# Tuning a nanobody against a DUF7344 protein

The target is a DUF7344 domain-containing protein from Halobacteriales: MERPPASATMDLSLEDALDCLSNKRRRHTIDIVDASDEPLSLSAVAERVAARQYDVDRDAVTGKQRKAVYTGLYQAHMGKLTAVDAVAFDERAKVLEPAENTAGLAHTLRWLRTQFSGGQRERPRP

The starting binder is a nanobody (VHH): QVQLVETGGGLVQAGGSLRLSCAASGNTSGIYEMGWYRQAPGKQRELVAAITKRGVAIYADSVQGRFTISRDNAKNAVYLQMNSLTPEDTAVYFCNALVEDPGYPDGLADYWGQGTQVTVSS

Modelled complex:
Amino acid sequence: MERPPASATMDLSLEDALDCLSNKRRRHTIDIVDASDEPLSLSAVAERVAARQYDVDRDAVTGKQRKAVYTGLYQAHMGKLTAVDAVAFDERAKVLEPAENTAGLAHTLRWLRTQFSGGQRERPRP
Amino acid sequence: QVQLVETGGGLVQAGGSLRLSCAASGNTSGIYEMGWYRQAPGKQRELVAAITKRGVAIYADSVQGRFTISRDNAKNAVYLQMNSLTPEDTAVYFCNALVEDPGYPDGLADYWGQGTQVTVSS
């Protein structure tokens, strides 16, 4: 019997979800991966996160900015993101793609932003 | 790999101009950014200007308004027009390319030219 999942509820504790969403780079990464129709290289994600973090167009992201974000995502954040299925990461290819909880966390994040006056400044860039 | 060859350095009087050129060759398809750094005697190498593949230029504060970086993607070349030169601009100027390399810990490999001397006399 092949049916779509019946539940929209994530198999993820509230505490773990809030911990994952507590960091701006992790939130940007979830949004970027959720919005993508294709797997994204870590380099592509780092560029898009850097654009948001430094408040610049993607075309203006410098190599220094991208290196800093790339290193931080790889060393500090990727383990936390994968542990809660916020993204899937292929270590050999250095590629990210959606995982079980990507869509649910992205949806939760969009809802959370509408509940706070500062949430609009964190909206994902195109 | 990528090889970088600088040309255009030399001796110039204060207030004068020079144009530096750097041509990239080899496996150039992954070049993310090119730029110019300089190193004066006894000082650390510092950024002068950088330019992205799409032509967005970034300048050090000390050269803003006097120097112009440009890029010819078809030739994999970068140019630095240096105007209103002062003795403080005297340094060895190095071409740099940042190249996509997922094997590097930060995702970009640095490549450097051998450098070209720029000397600005009073």

Numbering is sequential along each chain, not by an antibody scheme, and residues belong to the binder unless marked as the target's. The site is mostly helical. On its acidic side, Y32 of the CDR1 loop hydrogen-bonds to target E47, and R54 of CDR2 forms a salt bridge with target D59. On its basic side, CDR3 pairs E100 with target R66, and D106 and D110 with target K67.

All structures and binding effects here are computed estimates that only experiments could confirm. Each candidate is made from the reference, the best design so far, and its mutations carry forward only if it scores above that reference.

## CDR3 and its neighboring loops

What does L108Y do in CDR3?

Prediction: It scores far below the reference. L108 rests against target G63, R66 and K67, and with tyrosine no reliable binding arrangement emerges. The ring may fit poorly where leucine sits.

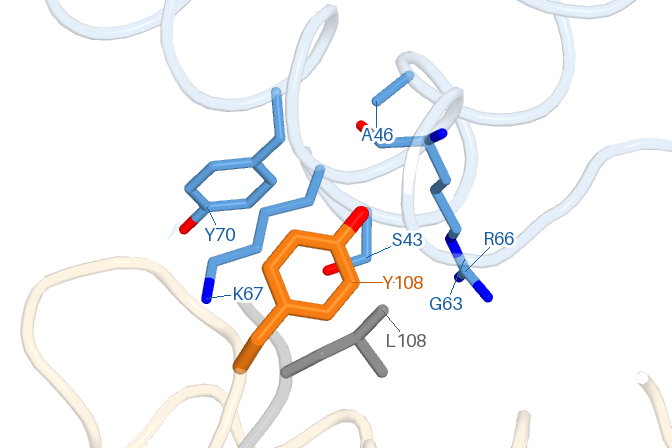
L108Y near target G63, R66 and K67, with the old side chain gray, the new one orange and target residues blue. Here and below, any dashes link polar atoms that lie close in one sampled model; the text counts only contacts that most of the models share.

What about L108F, together with G103S in the same loop?

Prediction: The calculation strongly disfavors the pair, and the binder's placement becomes uncertain. G103 has no consistent target contact, so suspicion falls on replacing the well-packed leucine, though neither mutation is isolated.

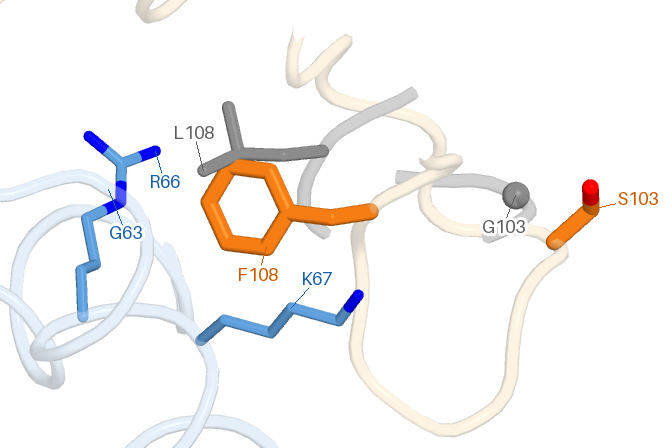
L108F and G103S, with target G63, R66 and K67.

How do Y32W and D106H fare together?

Prediction: The candidate is inferior by the score. W32 lies against target E47 and R66 but loses tyrosine's hydrogen bond to E47 and its contact with target G63. H106 touches target K67 without the salt bridge. New contacts, from E100 to target S43 and from P102 to target K94, apparently do not compensate.

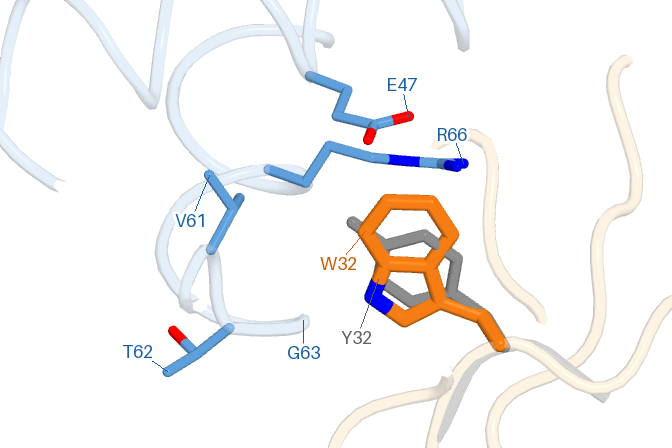
Y32W, with target E47, G63 and R66.

What happens when D106E lengthens an acidic side chain?

Prediction: The mutation is computed to be favorable and joins the reference. Glutamate keeps the packing and salt bridge with target K67, while the P102 backbone gains a hydrogen bond to target Y70. The extra reach may let the loop settle more comfortably.

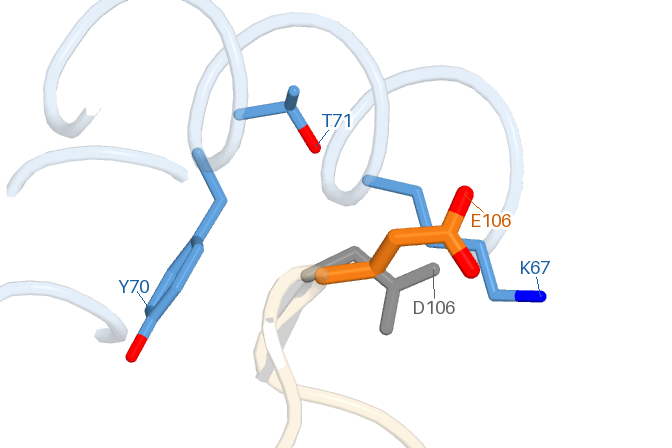
D106E, with target K67, Y70 and T71.

What if V56A in CDR2 accompanies the reversal E106D?

Prediction: This candidate scores below the reference. Alanine keeps valine's contact with target A60 but loses target D59. D106 still pairs with target K67, yet the bond from P102 to target Y70 disappears, suggesting that it benefits from the longer acid.

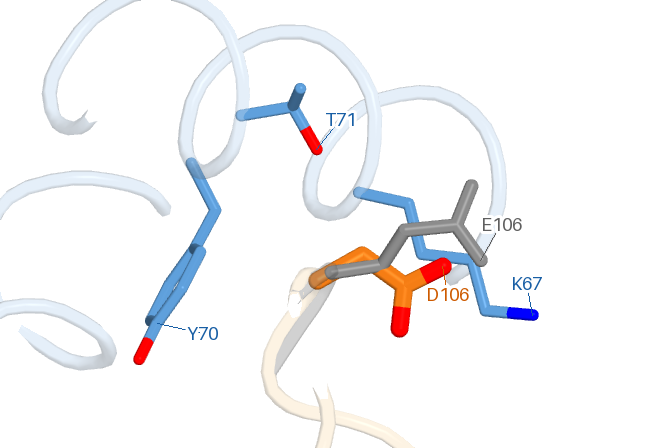
E106D, with target K67, Y70 and T71.

How does Y32L combine with I58Q in CDR2?

Prediction: The combination is computed to be highly unfavorable, with no dependable model of the complex. Leucine cannot supply Y32's hydrogen bond to target E47, and glutamine makes the side chain beside target T62 polar. Either could contribute.

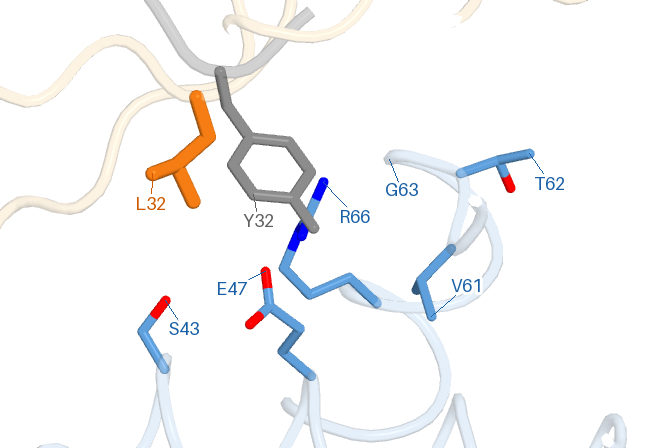
Y32L, with target E47, T62, G63 and R66.

With E106 in place, what does L108Y do?

Prediction: It is again far inferior by the score. Leucine's fit against target G63, R66 and K67 gives way to an uncertain complex, just as it does alongside D106.

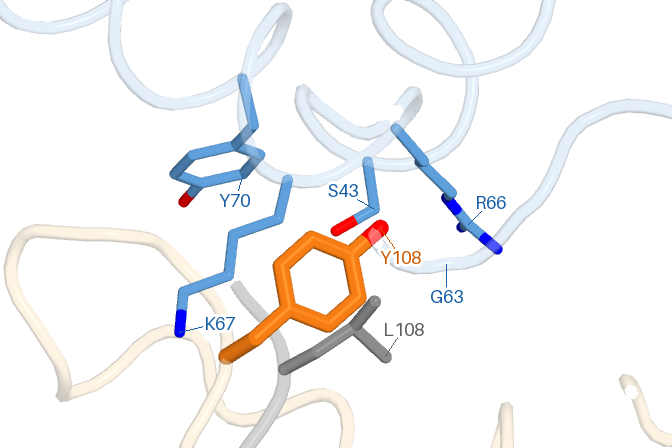
L108Y, with target G63, R66, K67 and Y70.

## The charged patches and the helix between them

What follows when R54Y trades a charge for an aromatic ring?

Prediction: The calculation favors it, and the reference now carries Y54 as well as E106. The salt bridge with target D59 is lost, but tyrosine still lies against that residue and adds packing and a hydrogen bond to target E47. L98 also gains contact with target K67. A ring with a hydroxyl seems to suit this acidic patch better than an opposite charge does.

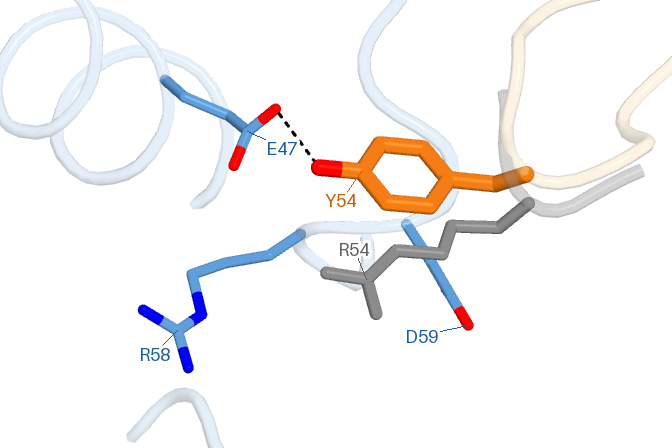
R54Y, with target E47, R58 and D59.

How does the hydrophobic substitution E106I fare?

Prediction: It scores far below the reference, and the binder cannot be placed with confidence. Glutamate offers target K67 both packing and a salt bridge, whereas isoleucine could offer only packing.

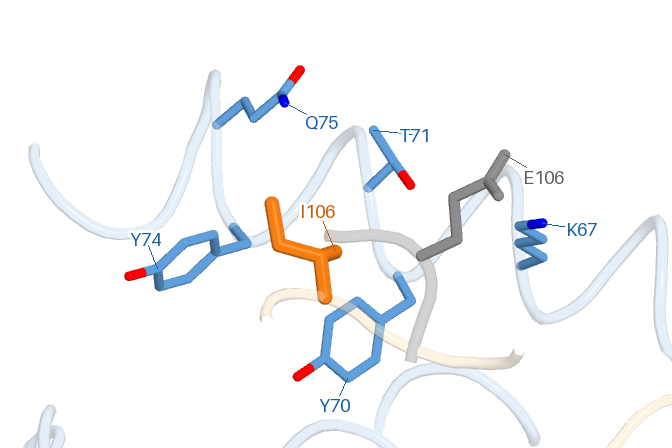
E106I, with target K67, Y70, T71, Y74 and Q75.

What does E100Y do in CDR3?

Prediction: It is strongly disfavored by the calculation. The salt bridge with target R66 vanishes, and tyrosine finds no lasting partner. The binder shifts, gaining contacts such as Y37 against target K64, but losing Y32's hydrogen bonds to target E47 and the target V61 backbone. The acid probably helps hold the binder in register.

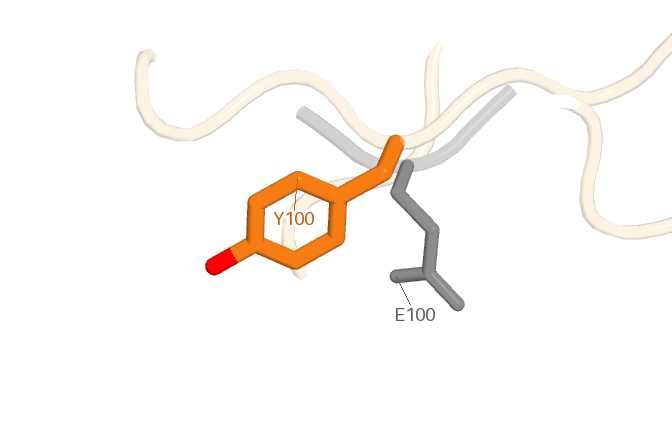
E100Y, with the old binder laid onto the new pose and no target residue close enough to draw.

What does Y32L do alone?

Prediction: It is far inferior by the score, even without I58Q. Y32 hydrogen-bonds to target E47 and the target V61 backbone while covering target G63 and R66. Leucine has neither ring nor hydroxyl, which may explain why no convincing complex results.

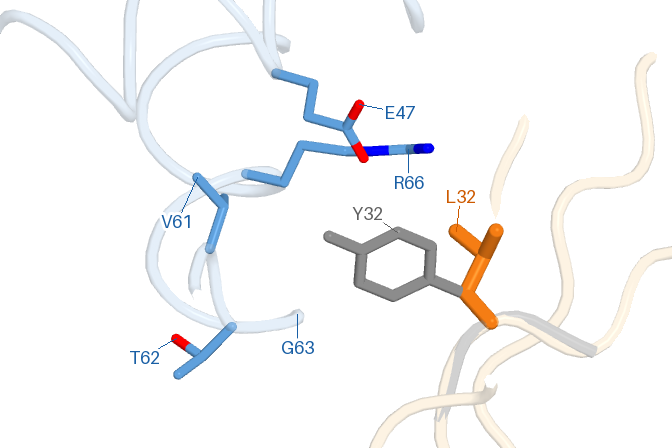
Y32L laid onto the earlier design's pose, with target E47, V61, G63 and R66.

What if L108I swaps leucine for its isomer?

Prediction: The swap is computed to be very unfavorable, leaving the binding geometry unresolved. Isoleucine is equally large but branches closer to the backbone, so the fit against target G63, R66 and K67 seems to depend on shape.

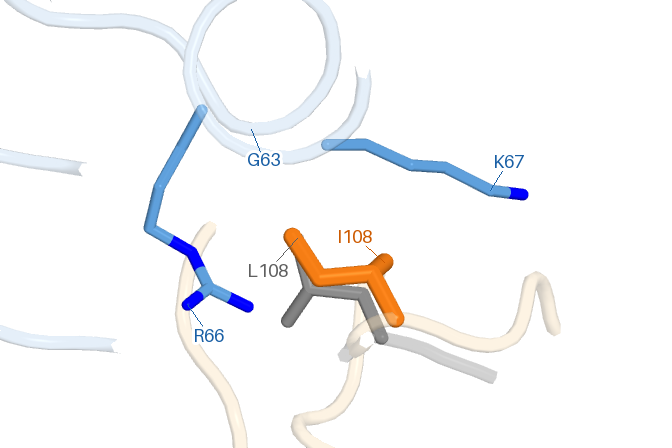
L108I, with target G63, R66 and K67.

How do Y32T and V56Y perform as a pair?

Prediction: They score far below the reference and yield no trustworthy placement. Threonine is probably too short to reach target E47 as Y32 does, while tyrosine adds bulk where V56 meets target A60. Their effects cannot be separated.

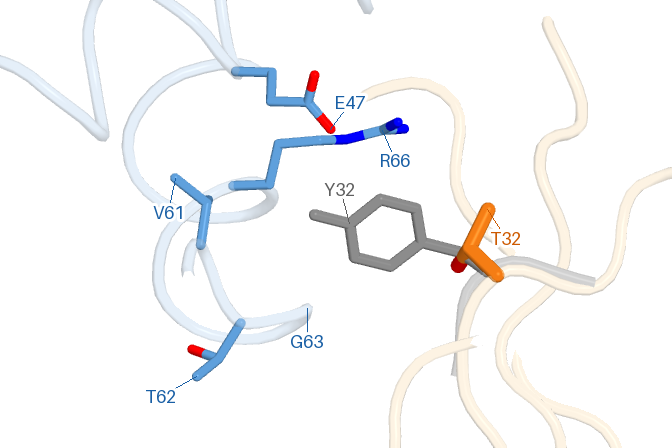
Y32T laid onto the earlier design's pose, with target E47, V61, G63 and R66.

What happens when D110Q replaces an acid with an amide?

Prediction: The calculation heavily disfavors it. The salt bridge with target K67 is gone, and the binder sits differently, with Q110 against target T114. The negative charge appears to help set the orientation.

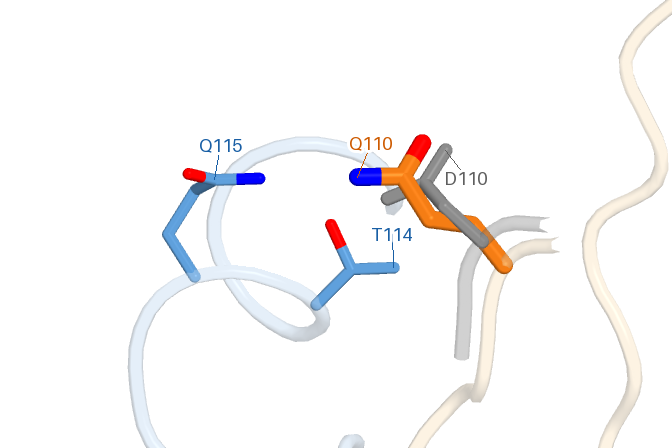
D110Q, with the old binder laid onto the new pose near target T114 and Q115.

What does a larger ring, Y54W, bring to CDR2?

Prediction: The candidate is much inferior by the score, with no well-defined binding mode. Y54 fits against target E47 and D59 and hydrogen-bonds to the former. Tryptophan, bulkier and without a hydroxyl, may be unable to copy that geometry.

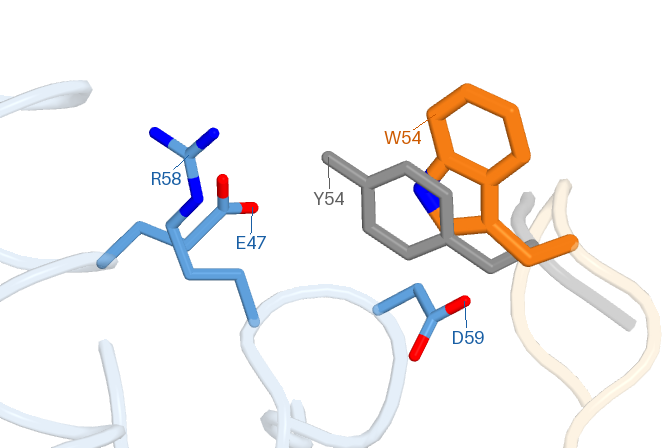
Y54W laid onto the earlier design's pose, with target E47, R58 and D59.

What if L108D and D110L exchange side chains within CDR3?

Prediction: The exchange is computed to be highly unfavorable, and the complex becomes uncertain. It removes both the leucine against target G63, R66 and K67 and the acid that position 110 offers that lysine. Net charge is unchanged, suggesting that the location of each group matters.

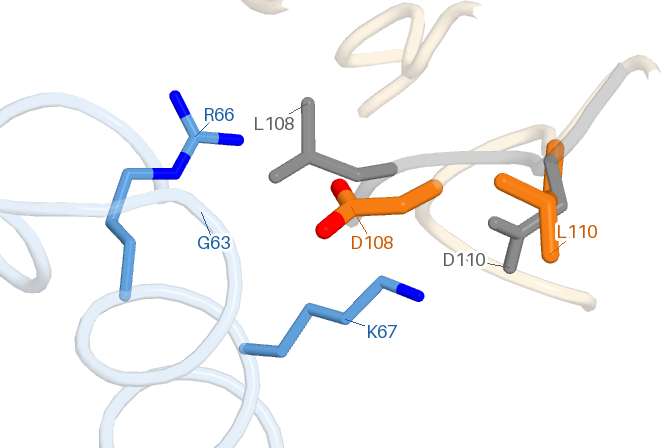
L108D and D110L laid onto the earlier design's pose, with target G63, R66 and K67.

## CDR2 and the middle of CDR3

How do T52L in CDR2 and Y104S in CDR3 fare?

Prediction: The pair is superior by the score, and both enter the reference. T52 only grazes target D59, V61 and T62, whereas leucine packs against target A60 and T62. Position 104 just brushes target Y70 before and after.

Nearby contacts rearrange. Y54 gains a hydrogen bond to target R58, Y32 gains packing against target E47 but loses its bond to target V61, V56 moves from target A60 to D59, and I58 leaves target T62. The contacts point toward L52, but neither mutation is tested alone.

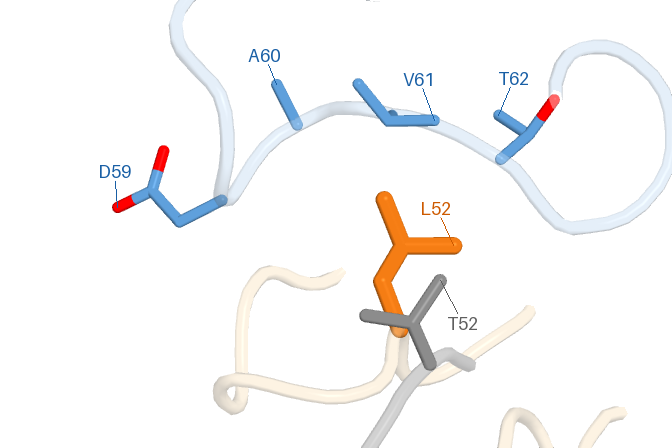
T52L, with target D59, A60, V61 and T62.

In this setting, what does E106I do?

Prediction: Once more it scores far below the reference, without a credible bound arrangement. The likely cost is again glutamate's salt bridge with target K67.

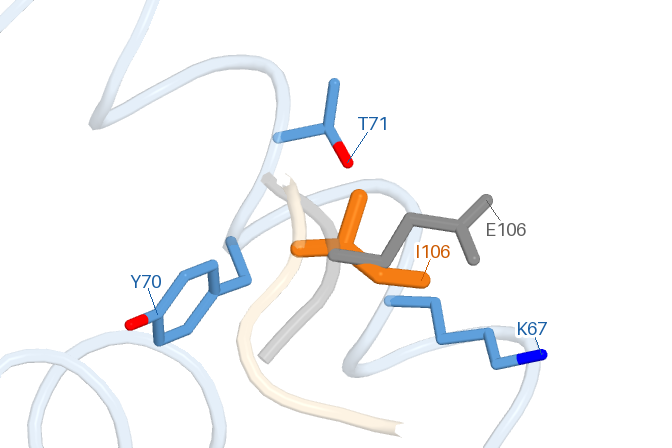
E106I laid onto the earlier design's pose, with target K67, Y70 and T71.

## The whole interface

The best design carries T52L, R54Y, Y104S and D106E. It scores far above the start, and its interface is predicted with confidence.

Its sequence is: QVQLVETGGGLVQAGGSLRLSCAASGNTSGIYEMGWYRQAPGKQRELVAAILKYGVAIYADSVQGRFTISRDNAKNAVYLQMNSLTPEDTAVYFCNALVEDPGSPEGLADYWGQGTQVTVSS

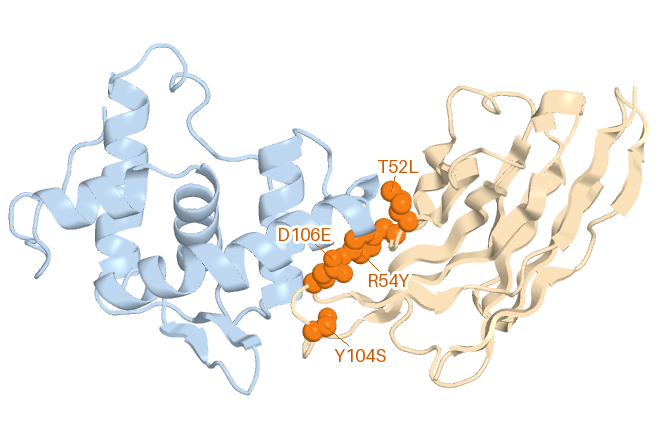
The final complex, with the target pale blue, the binder pale orange and side chains that differ from the start as orange spheres.

The predictions favor acids facing the target's basic residues: E100 for target R66, and E106 and D110 for target K67, with glutamate preferred to aspartate at 106. They favor leucine at 108 against the same helix, and tyrosines at 32 and 54 that combine packing with hydrogen bonds to target E47. Leucine at 52, favored together with S104, adds packing against target A60 and T62.

They argue against neutralizing those acids, putting a ring or different branching at 108, shrinking Y32 or enlarging Y54. At these positions, even a close chemical relative can carry a large predicted cost.